The target is a cyclophilin TM1367-like domain-containing protein, and the sequence considered here may represent only one domain of it. Its site combines a patch of strands and loops, where hydrophobic side chains lie among charged ones, with an arginine-bearing helix and a helix near the C-terminus.

Target sequence: MGDRVSNDHPSVRTVRTTLAETATGVRLEIPAADRDAIPVEEVVRLVLDGDELFARPERALTGEDVSIPGVYDSPRFARAPGDGEDRLSSWIDNHDVRVGGSVLLDVVEPDFLYGLRAPGETAVYEAREPPSDSLASIAEDLDESR

The starting design is a helical minibinder of 94 residues: SKYEKILDEYYEKLKPLIGENYAEALIDIVESERLDKARTLSREEAWEEALKNAGRIIKILEDIKDEEERKKKAERLKYLIEERAKEYGIKINQ

Folding the sequences together gives this model.
């Protein structure tokens, strides 16, 4: 348990996104001027209401715009949603955000941790522990447990 | 990306070894660990390290010729996946 970081902390960059409706649900559109705020075609962690979830931002097919097509409980769902629950859709319903409206994207740790807020809302984020070596420890266990 | 293609290949190799649900969970662990490591390593280094370790896990099972020994090792892997999934908040369908 490290430090807590509020959305108004100087280290947090906040980007305005626009909620758009799609045939299958909703997505957040990031303006071209802010496309460097979040990586594309890679999973990041994204906080909704204190829940650390996953998103995989996409590049528009014909342009340079970036969008967040949904928010999911696991990296695999973020990459290939299938029947996974899109937590972005339920979050939008609960936070009184309309199509065409703004959703604030907090850049808490670039390339790693992000958060969403409706305009006027605040959020506090927790610093994560250092990375673990879980895969290496699994491999070592398997070698030993012959 | 090329890394995501490797993940897809690993998933297909894992399915016959530990089943679809545990293969999915292990892939989620790989991506979660890659993401965490990218906080201190470059993007490429984080991917390469996570995929090297995942590949090592797969190779350990694939190199076991005896079916009963391989199944026993696969059950151990499933247990370890369950323990590590808790660290990352990953749910496994069972």
């Amino acid at each position: 348990m490290g430090d807590r970081v509020s959305n108004d902390h100087p280290s947090v960059r906040t980007v305005r996104t626009t909620l758009a409706e799609t045939a299958t649900g909703v997505r957040l559109e990031i303006p071209a001027a802010d496309r460097d705020a979040i990586p594309v075609e890679e999973v990041v962690r994204l906080v909704l209401d204190g829940d650390e979830l996953f998103a995989r931002p996409e590049r528009a097919l014909t342009g340079e715009d970036v969008s967040i097509p949904g928010v999911y409980d696991s990296p695999r769902f973020a990459r290939a949603p299938g029947d996974g629950e899109d937590r972005l859709s339920s979050w939008i319903d609960n936070h009184d955000v309309r199509v065409g409206g703004s959703v604030l994207l907090d850049v808490v740790e670039p390339d790693f941790l992000y958060g969403l807020r409706a305009p006027g809302e605040t959020a506090v984020y927790e610093a994560r522990e250092p990375p673990s070596d879980s895969l290496a420890s699994i491999a070592e266990d398997l070698d030993e447990s012959r | 990306s090329k890394y995501e293609k490797i993940l897809d290949e690993y998933y297909e190799k894992l399915k016959p070894l530990i089943g679809e649900n545990y293969a999915e969970a292990l892939i989620d662990i790989v991506e979660s660990e890659r993401l965490d490591k990218a906080r201190t390593l470059s993007r490429e280094e984080a991917w390469e390290e996570a995929l090297k370790n995942a590949g090592r896990i797969i190779k350990i099972l694939e190199d076991i010729k005896d079916e009963e020994e391989r199944k026993k090792k696969a059950e151990r892997l499933k247990y370890l996946i369950e323990e590590r999934a808790k660290e990352y908040g990953i749910k496994i369908n069972q």

All structures and outcomes are computed rather than measured, each effect being inferred by comparing predicted interfaces. Every variant is made from the best design so far, called the parent, and its changes are carried forward only where stated.

Against the target, the E4K+D28I variant is predicted to perform far worse than the parent. In binder helix 1, K4 still touches target R79 but loses the salt bridge to target R56. In helix 2, I28 lies against target F54, S74 and P75, giving up a hydrogen bond to the backbone of target R76. Removing two acids beside these arginines is plausibly costly, although neither change is isolated.

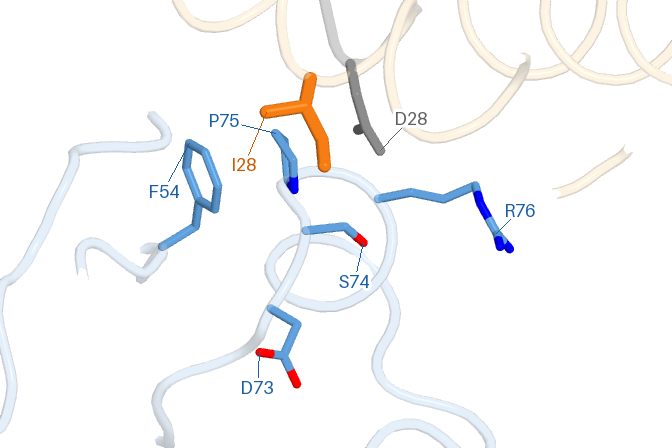
D28I beside target F54, S74, P75 and R76, with the old side chain in gray, the new one in orange and target residues in blue. The close-ups each come from a single predicted structure, whose polar contacts are dashed; some don't hold up in repeat predictions, and the text doesn't count them.

In terms of predicted binding, L80K leaves the binder on par with the parent. The lysine in helix 4 loses contact with target L142 but stays against I138 and D141, suggesting that its aliphatic stem can partly stand in for leucine.

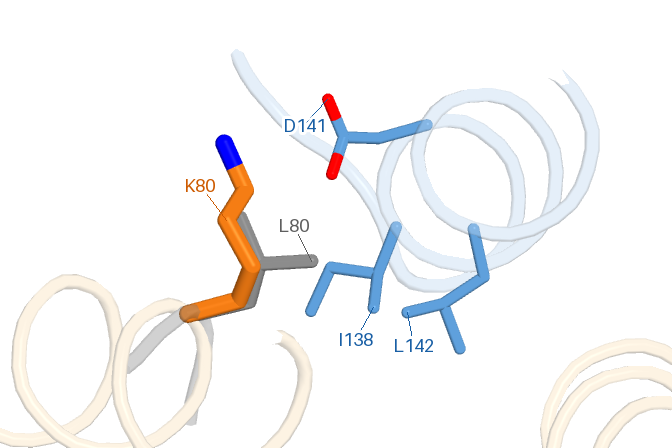
L80K with target I138, D141 and L142.

Following D36K+R39K, the target is expected to be bound less well than by the parent. In helix 2, D36 pairs with target R128, whereas K36 only grazes the surface. K39 remains against target F112 and R128 but lacks the arginine's salt bridge to E109 and hydrogen bond to the E129 backbone. Either loss of charge pairing could account for the decline.

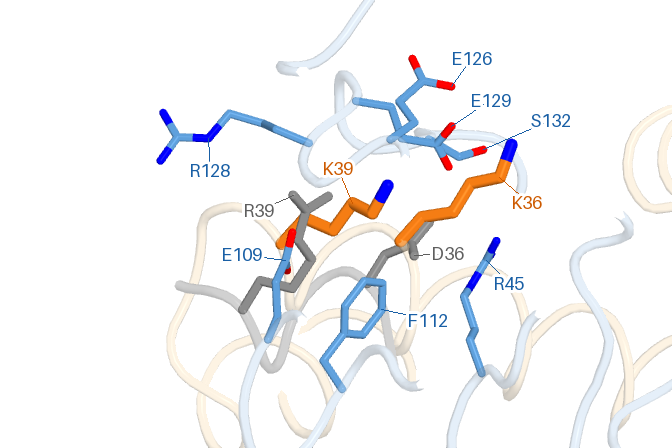
D36K+R39K with target R45, E109, F112, R128 and E129.

The I29H variant performs about as well as the parent in the prediction. Histidine rests on target L135 just as isoleucine does, so this helix 2 position appears to tolerate a more polar side chain.

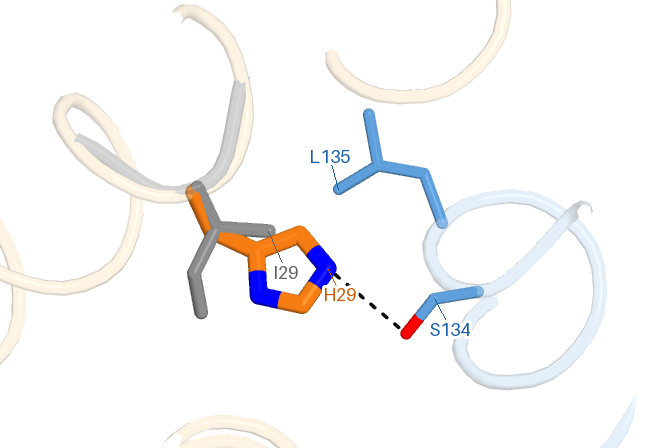
I29H beside target S134 and L135.

For modelled binding, R56K+K73N makes the binder roughly equal to the parent. In helix 3, K56 keeps contact with target A139 but loses the salt bridge to D143. In helix 4, the shorter N73 no longer hydrogen-bonds to the backbone of target L142 and S145. These polar links to the target's terminal helix seem dispensable.

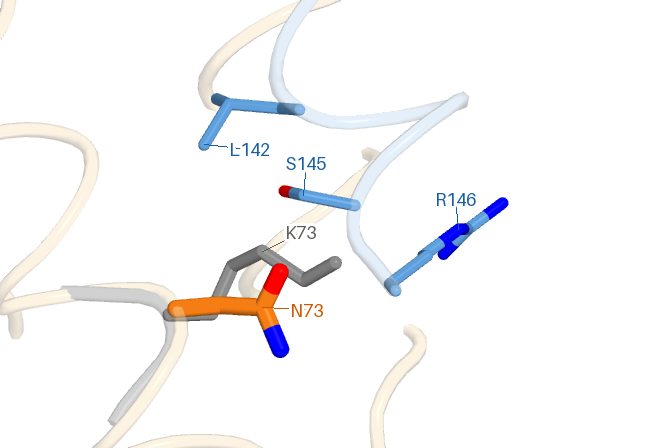
K73N with target L142, S145 and R146.

After K73Y, the target is predicted to be bound about as well as by the parent. The tyrosine lies along target L142, S145 and R146, and the hydrogen bonds to the target backbone shift from L142 and S145 to S145 and R146. Neither a smaller nor a bulkier residue thus brings an evident gain here.

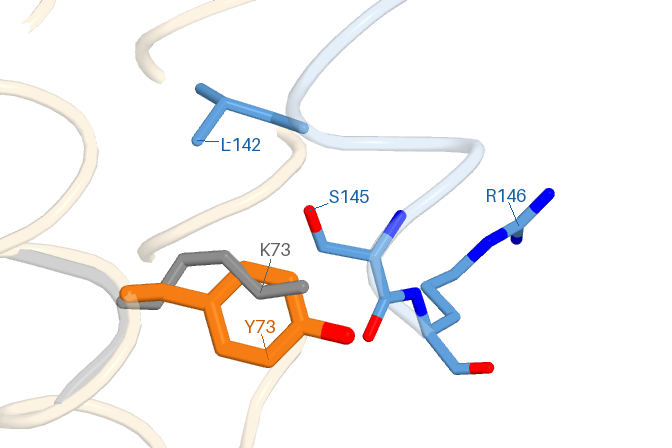
K73Y with target L142, S145 and R146.

Against the target, the D28E variant is computed to perform better than the parent, and it becomes the new parent. Glutamate preserves the contacts with target P75 and R76, including the backbone hydrogen bond, and adds a salt bridge to target R79. The extra methylene probably lets the same charge reach this arginine. Elsewhere, binder S1 gains contacts with target E41 and E42, while binder R34 loses its salt bridge to E42.

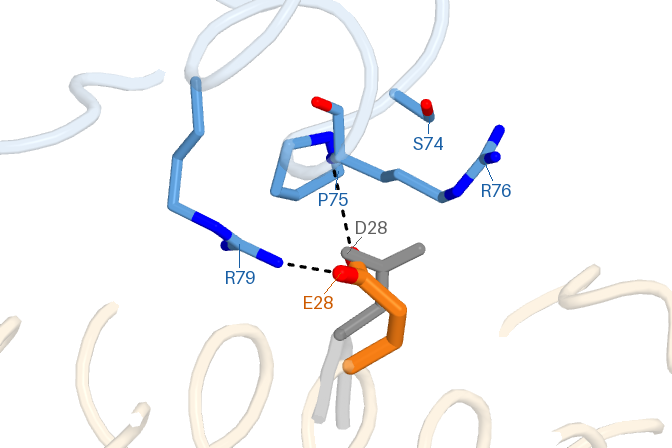
D28E with target S74, P75, R76 and R79.

In predicted binding, A38V+R84L makes the binder superior to the parent, and both changes are kept. In helix 2, alanine touches only target D111, whereas valine also reaches F112. In helix 4, arginine touches target S134, whereas leucine covers P131 and D133 as well. Both extend nonpolar packing, and this variant cannot divide the credit between them.

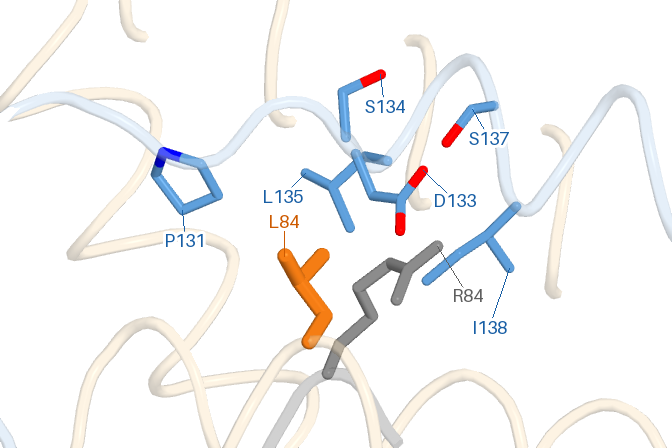
R84L with target P131, D133, S134 and I138.

Following E4R+E33P, the target is expected to be bound far more weakly than by the parent. R4 has no stable partner, replacing an acid paired with target R56. P33 touches target V43 but loses the hydrogen bond to the L135 backbone. Proline may also distort helix 2, which would fit the loss of binder V30's contact with target L135 and binder E31's with target V43 and P75.

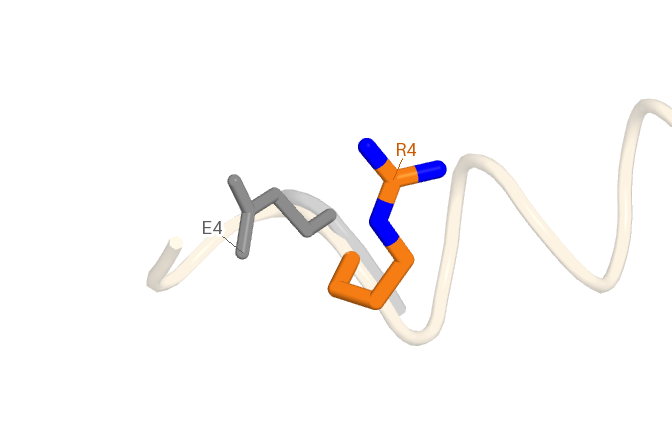
E4R, with the old binder laid onto the new pose and no target residue near enough to draw.

The D36A+A50L variant is predicted to perform worse than the parent. Alanine touches target P130 but cannot keep the salt bridge that D36 makes with target R45 in this parent. In helix 3, L50 packs more fully against target L135, while binder E33 ceases to pack there. The missing carboxylate is a likely cause, though crowding by leucine remains possible.

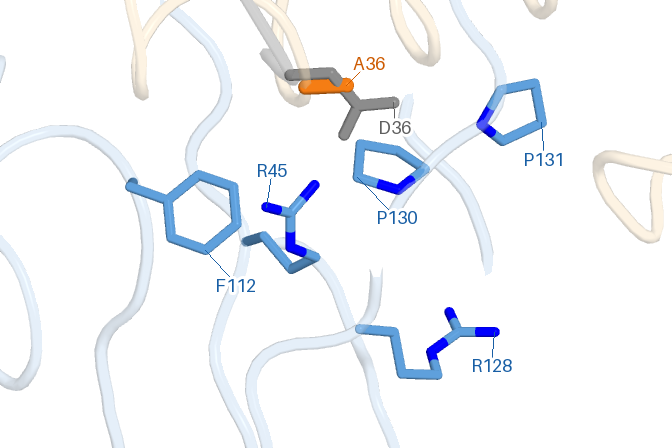
D36A with target R45, R128, P130 and P131.

In terms of computed binding, W47G+E87K leaves the binder level with the parent. Glycine in helix 3 gives up the tryptophan's packing and hydrogen bond with target E42. In helix 4, K87 stays on target P131 and gains a salt bridge to D133. The loss and gain may cancel, or both may matter little.

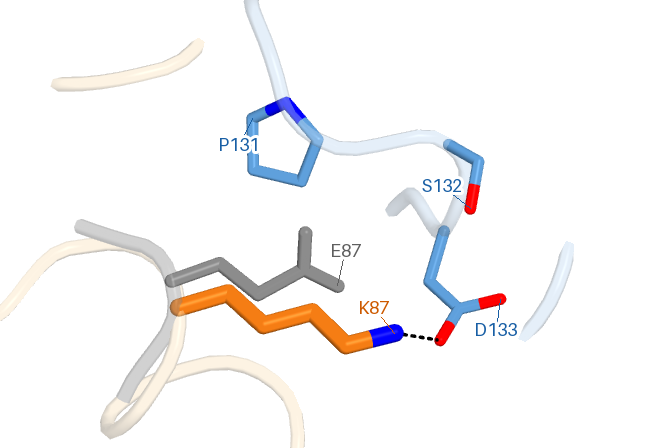
E87K with target P131, S132 and D133.

With S32F+L84A, the target is expected to be bound about as well as by the parent. In helix 2, a serine that scarcely reaches target R45 becomes a ring resting on target F54 and P75. Meanwhile, A84 relinquishes the leucine's packing along target P131, D133 and S134. New hydrophobic contact in one place may offset its removal in another.

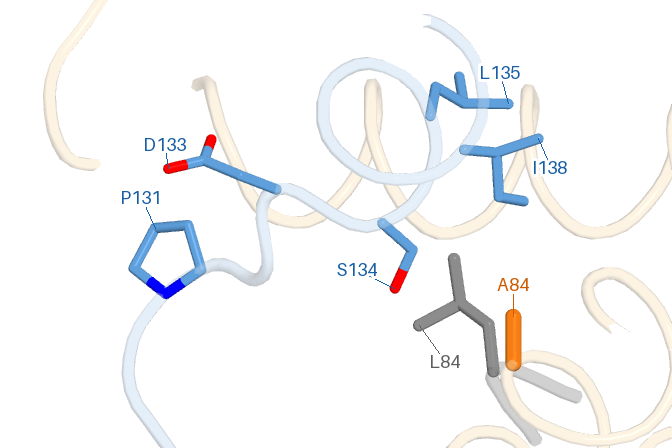
L84A with target P131, D133, S134 and I138.

Against the target, the E4W+E24Q variant is modelled as performing far worse than the parent. Tryptophan keeps contact with target R79 but loses the salt bridge to target R56 and forms no hydrogen bond in return. In helix 2, Q24 touches target R76 as glutamate does. Reduced negative charge near these arginines may contribute, but the contacts do not fully explain so large a decline.

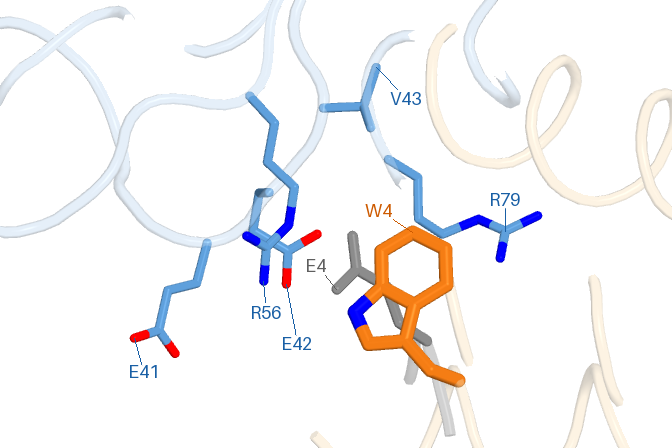
E4W with target E42, V43, R56 and R79.

In terms of predicted binding, V38S makes the binder inferior to the parent. Serine stays beside target D111 but no longer reaches F112. Because this change stands alone, it suggests that nonpolar contact with the aromatic ring is useful, and that valine contributes to the earlier gain from A38V+R84L.

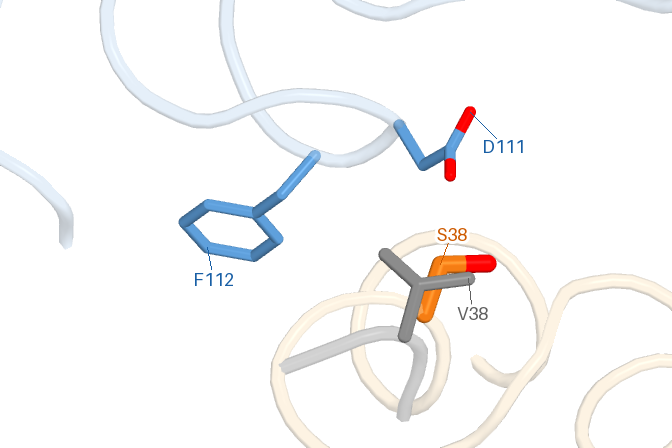
V38S with target D111 and F112.

Following E4Y+S32Y, the target is expected to be bound better than by the parent, and the pair is carried forward. Y4 forfeits the salt bridge to target R56, but it lies against target E42 and R79 and hydrogen-bonds to the V43 backbone. Y32 covers target F54 and P75, as phenylalanine does at that position. An acid at position 4 is therefore not indispensable, although the share of each tyrosine is unresolved.

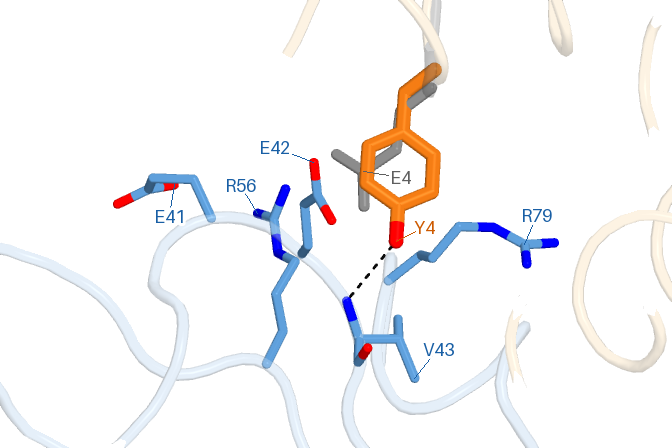
E4Y with target E42, V43, R56 and R79.

Against the target, the L35V+Y88E variant is predicted to perform far worse than the parent. In helix 2, L35 spans target V43, V44 and F54, and its backbone hydrogen-bonds to R45. The shorter valine touches V43 and R45 but loses the other packing and the hydrogen bond. In helix 4, E88 trades the tyrosine's packing against target R128 and P131 for a salt bridge to R128. The new charge pair apparently cannot make up for what is lost at one or both positions.

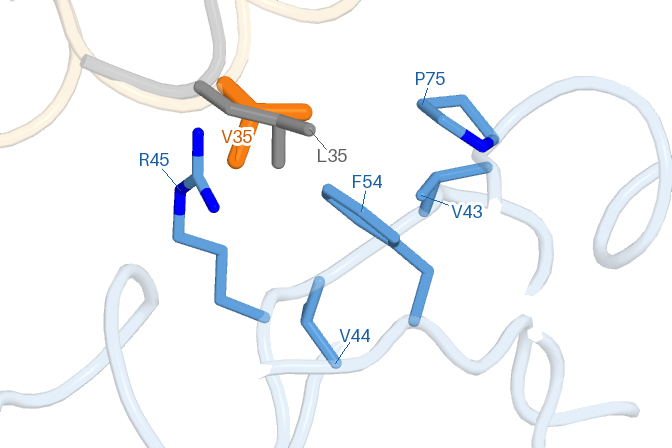
L35V with target V43, V44, R45 and F54.

For modelled binding, E28K+D36E makes the binder far inferior to the parent. K28 has no stable target contact, abandoning P75, R76 and the salt bridge to R79, probably because the arginines repel it. E36 still pairs with target R128 but loses R45, and its packing moves from P130 to F112 and P131. Binder Y4 also loses its hydrogen bond to target V43. The charge reversal is the likelier cause, though the longer acid may share in the decline.

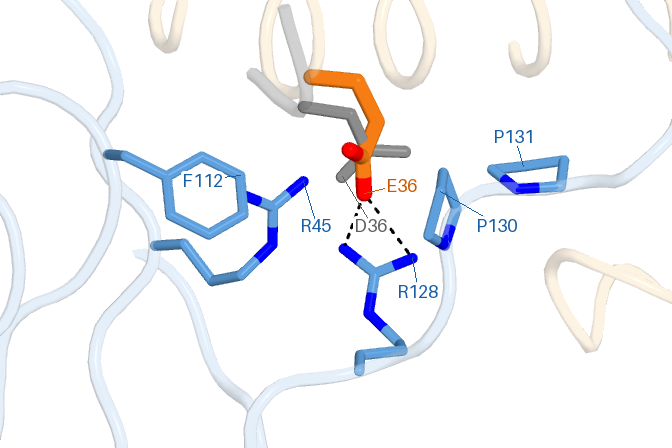
D36E with target R45, F112, R128, P130 and P131.

The best design overall carries E4Y+D28E+S32Y+A38V+R84L. It is predicted to bind far better than the starting design, and its interface is modelled with confidence.

Final sequence: SKYYKILDEYYEKLKPLIGENYAEALIEIVEYERLDKVRTLSREEAWEEALKNAGRIIKILEDIKDEEERKKKAERLKYLIEELAKEYGIKINQ

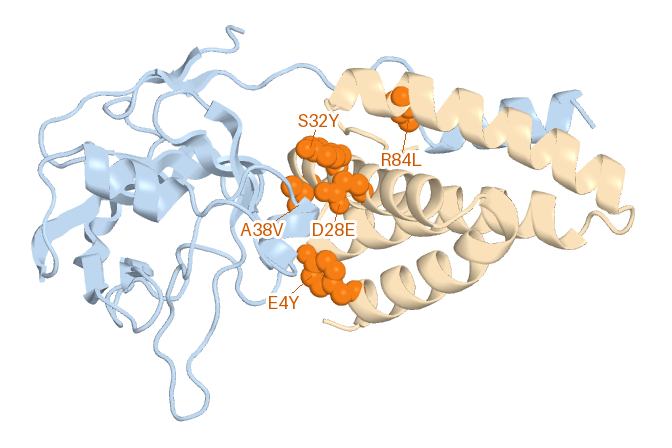
The final complex, with the target in pale blue, the binder in pale orange and the side chains that differ from the start as orange spheres.

The predictions favor an interface carried mainly by binder helix 2, with acids facing the target's arginines and hydrophobic side chains between them. Glutamate is preferred to aspartate at position 28, where it reaches target R79, while aspartate at 36 pairs with target R45 and R128. Valine at 38 covers target F112. Paired changes give less direct support for an aromatic ring at 32 over target F54 and P75, leucine at 35 across target V43, V44 and F54, and arginine at 39 beside target E109. Outside this helix, they likewise point to tyrosine at 4, bonded to the target V43 backbone, and to leucine at 84 and tyrosine at 88 around target P131.

Binder positions 29, 56, 73 and 80, which face the target's terminal helix, tolerate the changes tried without a predicted gain. The computed outcomes argue against serine at 38 and, with the caution due to paired changes, against removing the acid at 28 or 36, placing lysine, arginine or tryptophan at 4, shortening the leucine at 35, or introducing proline at 33.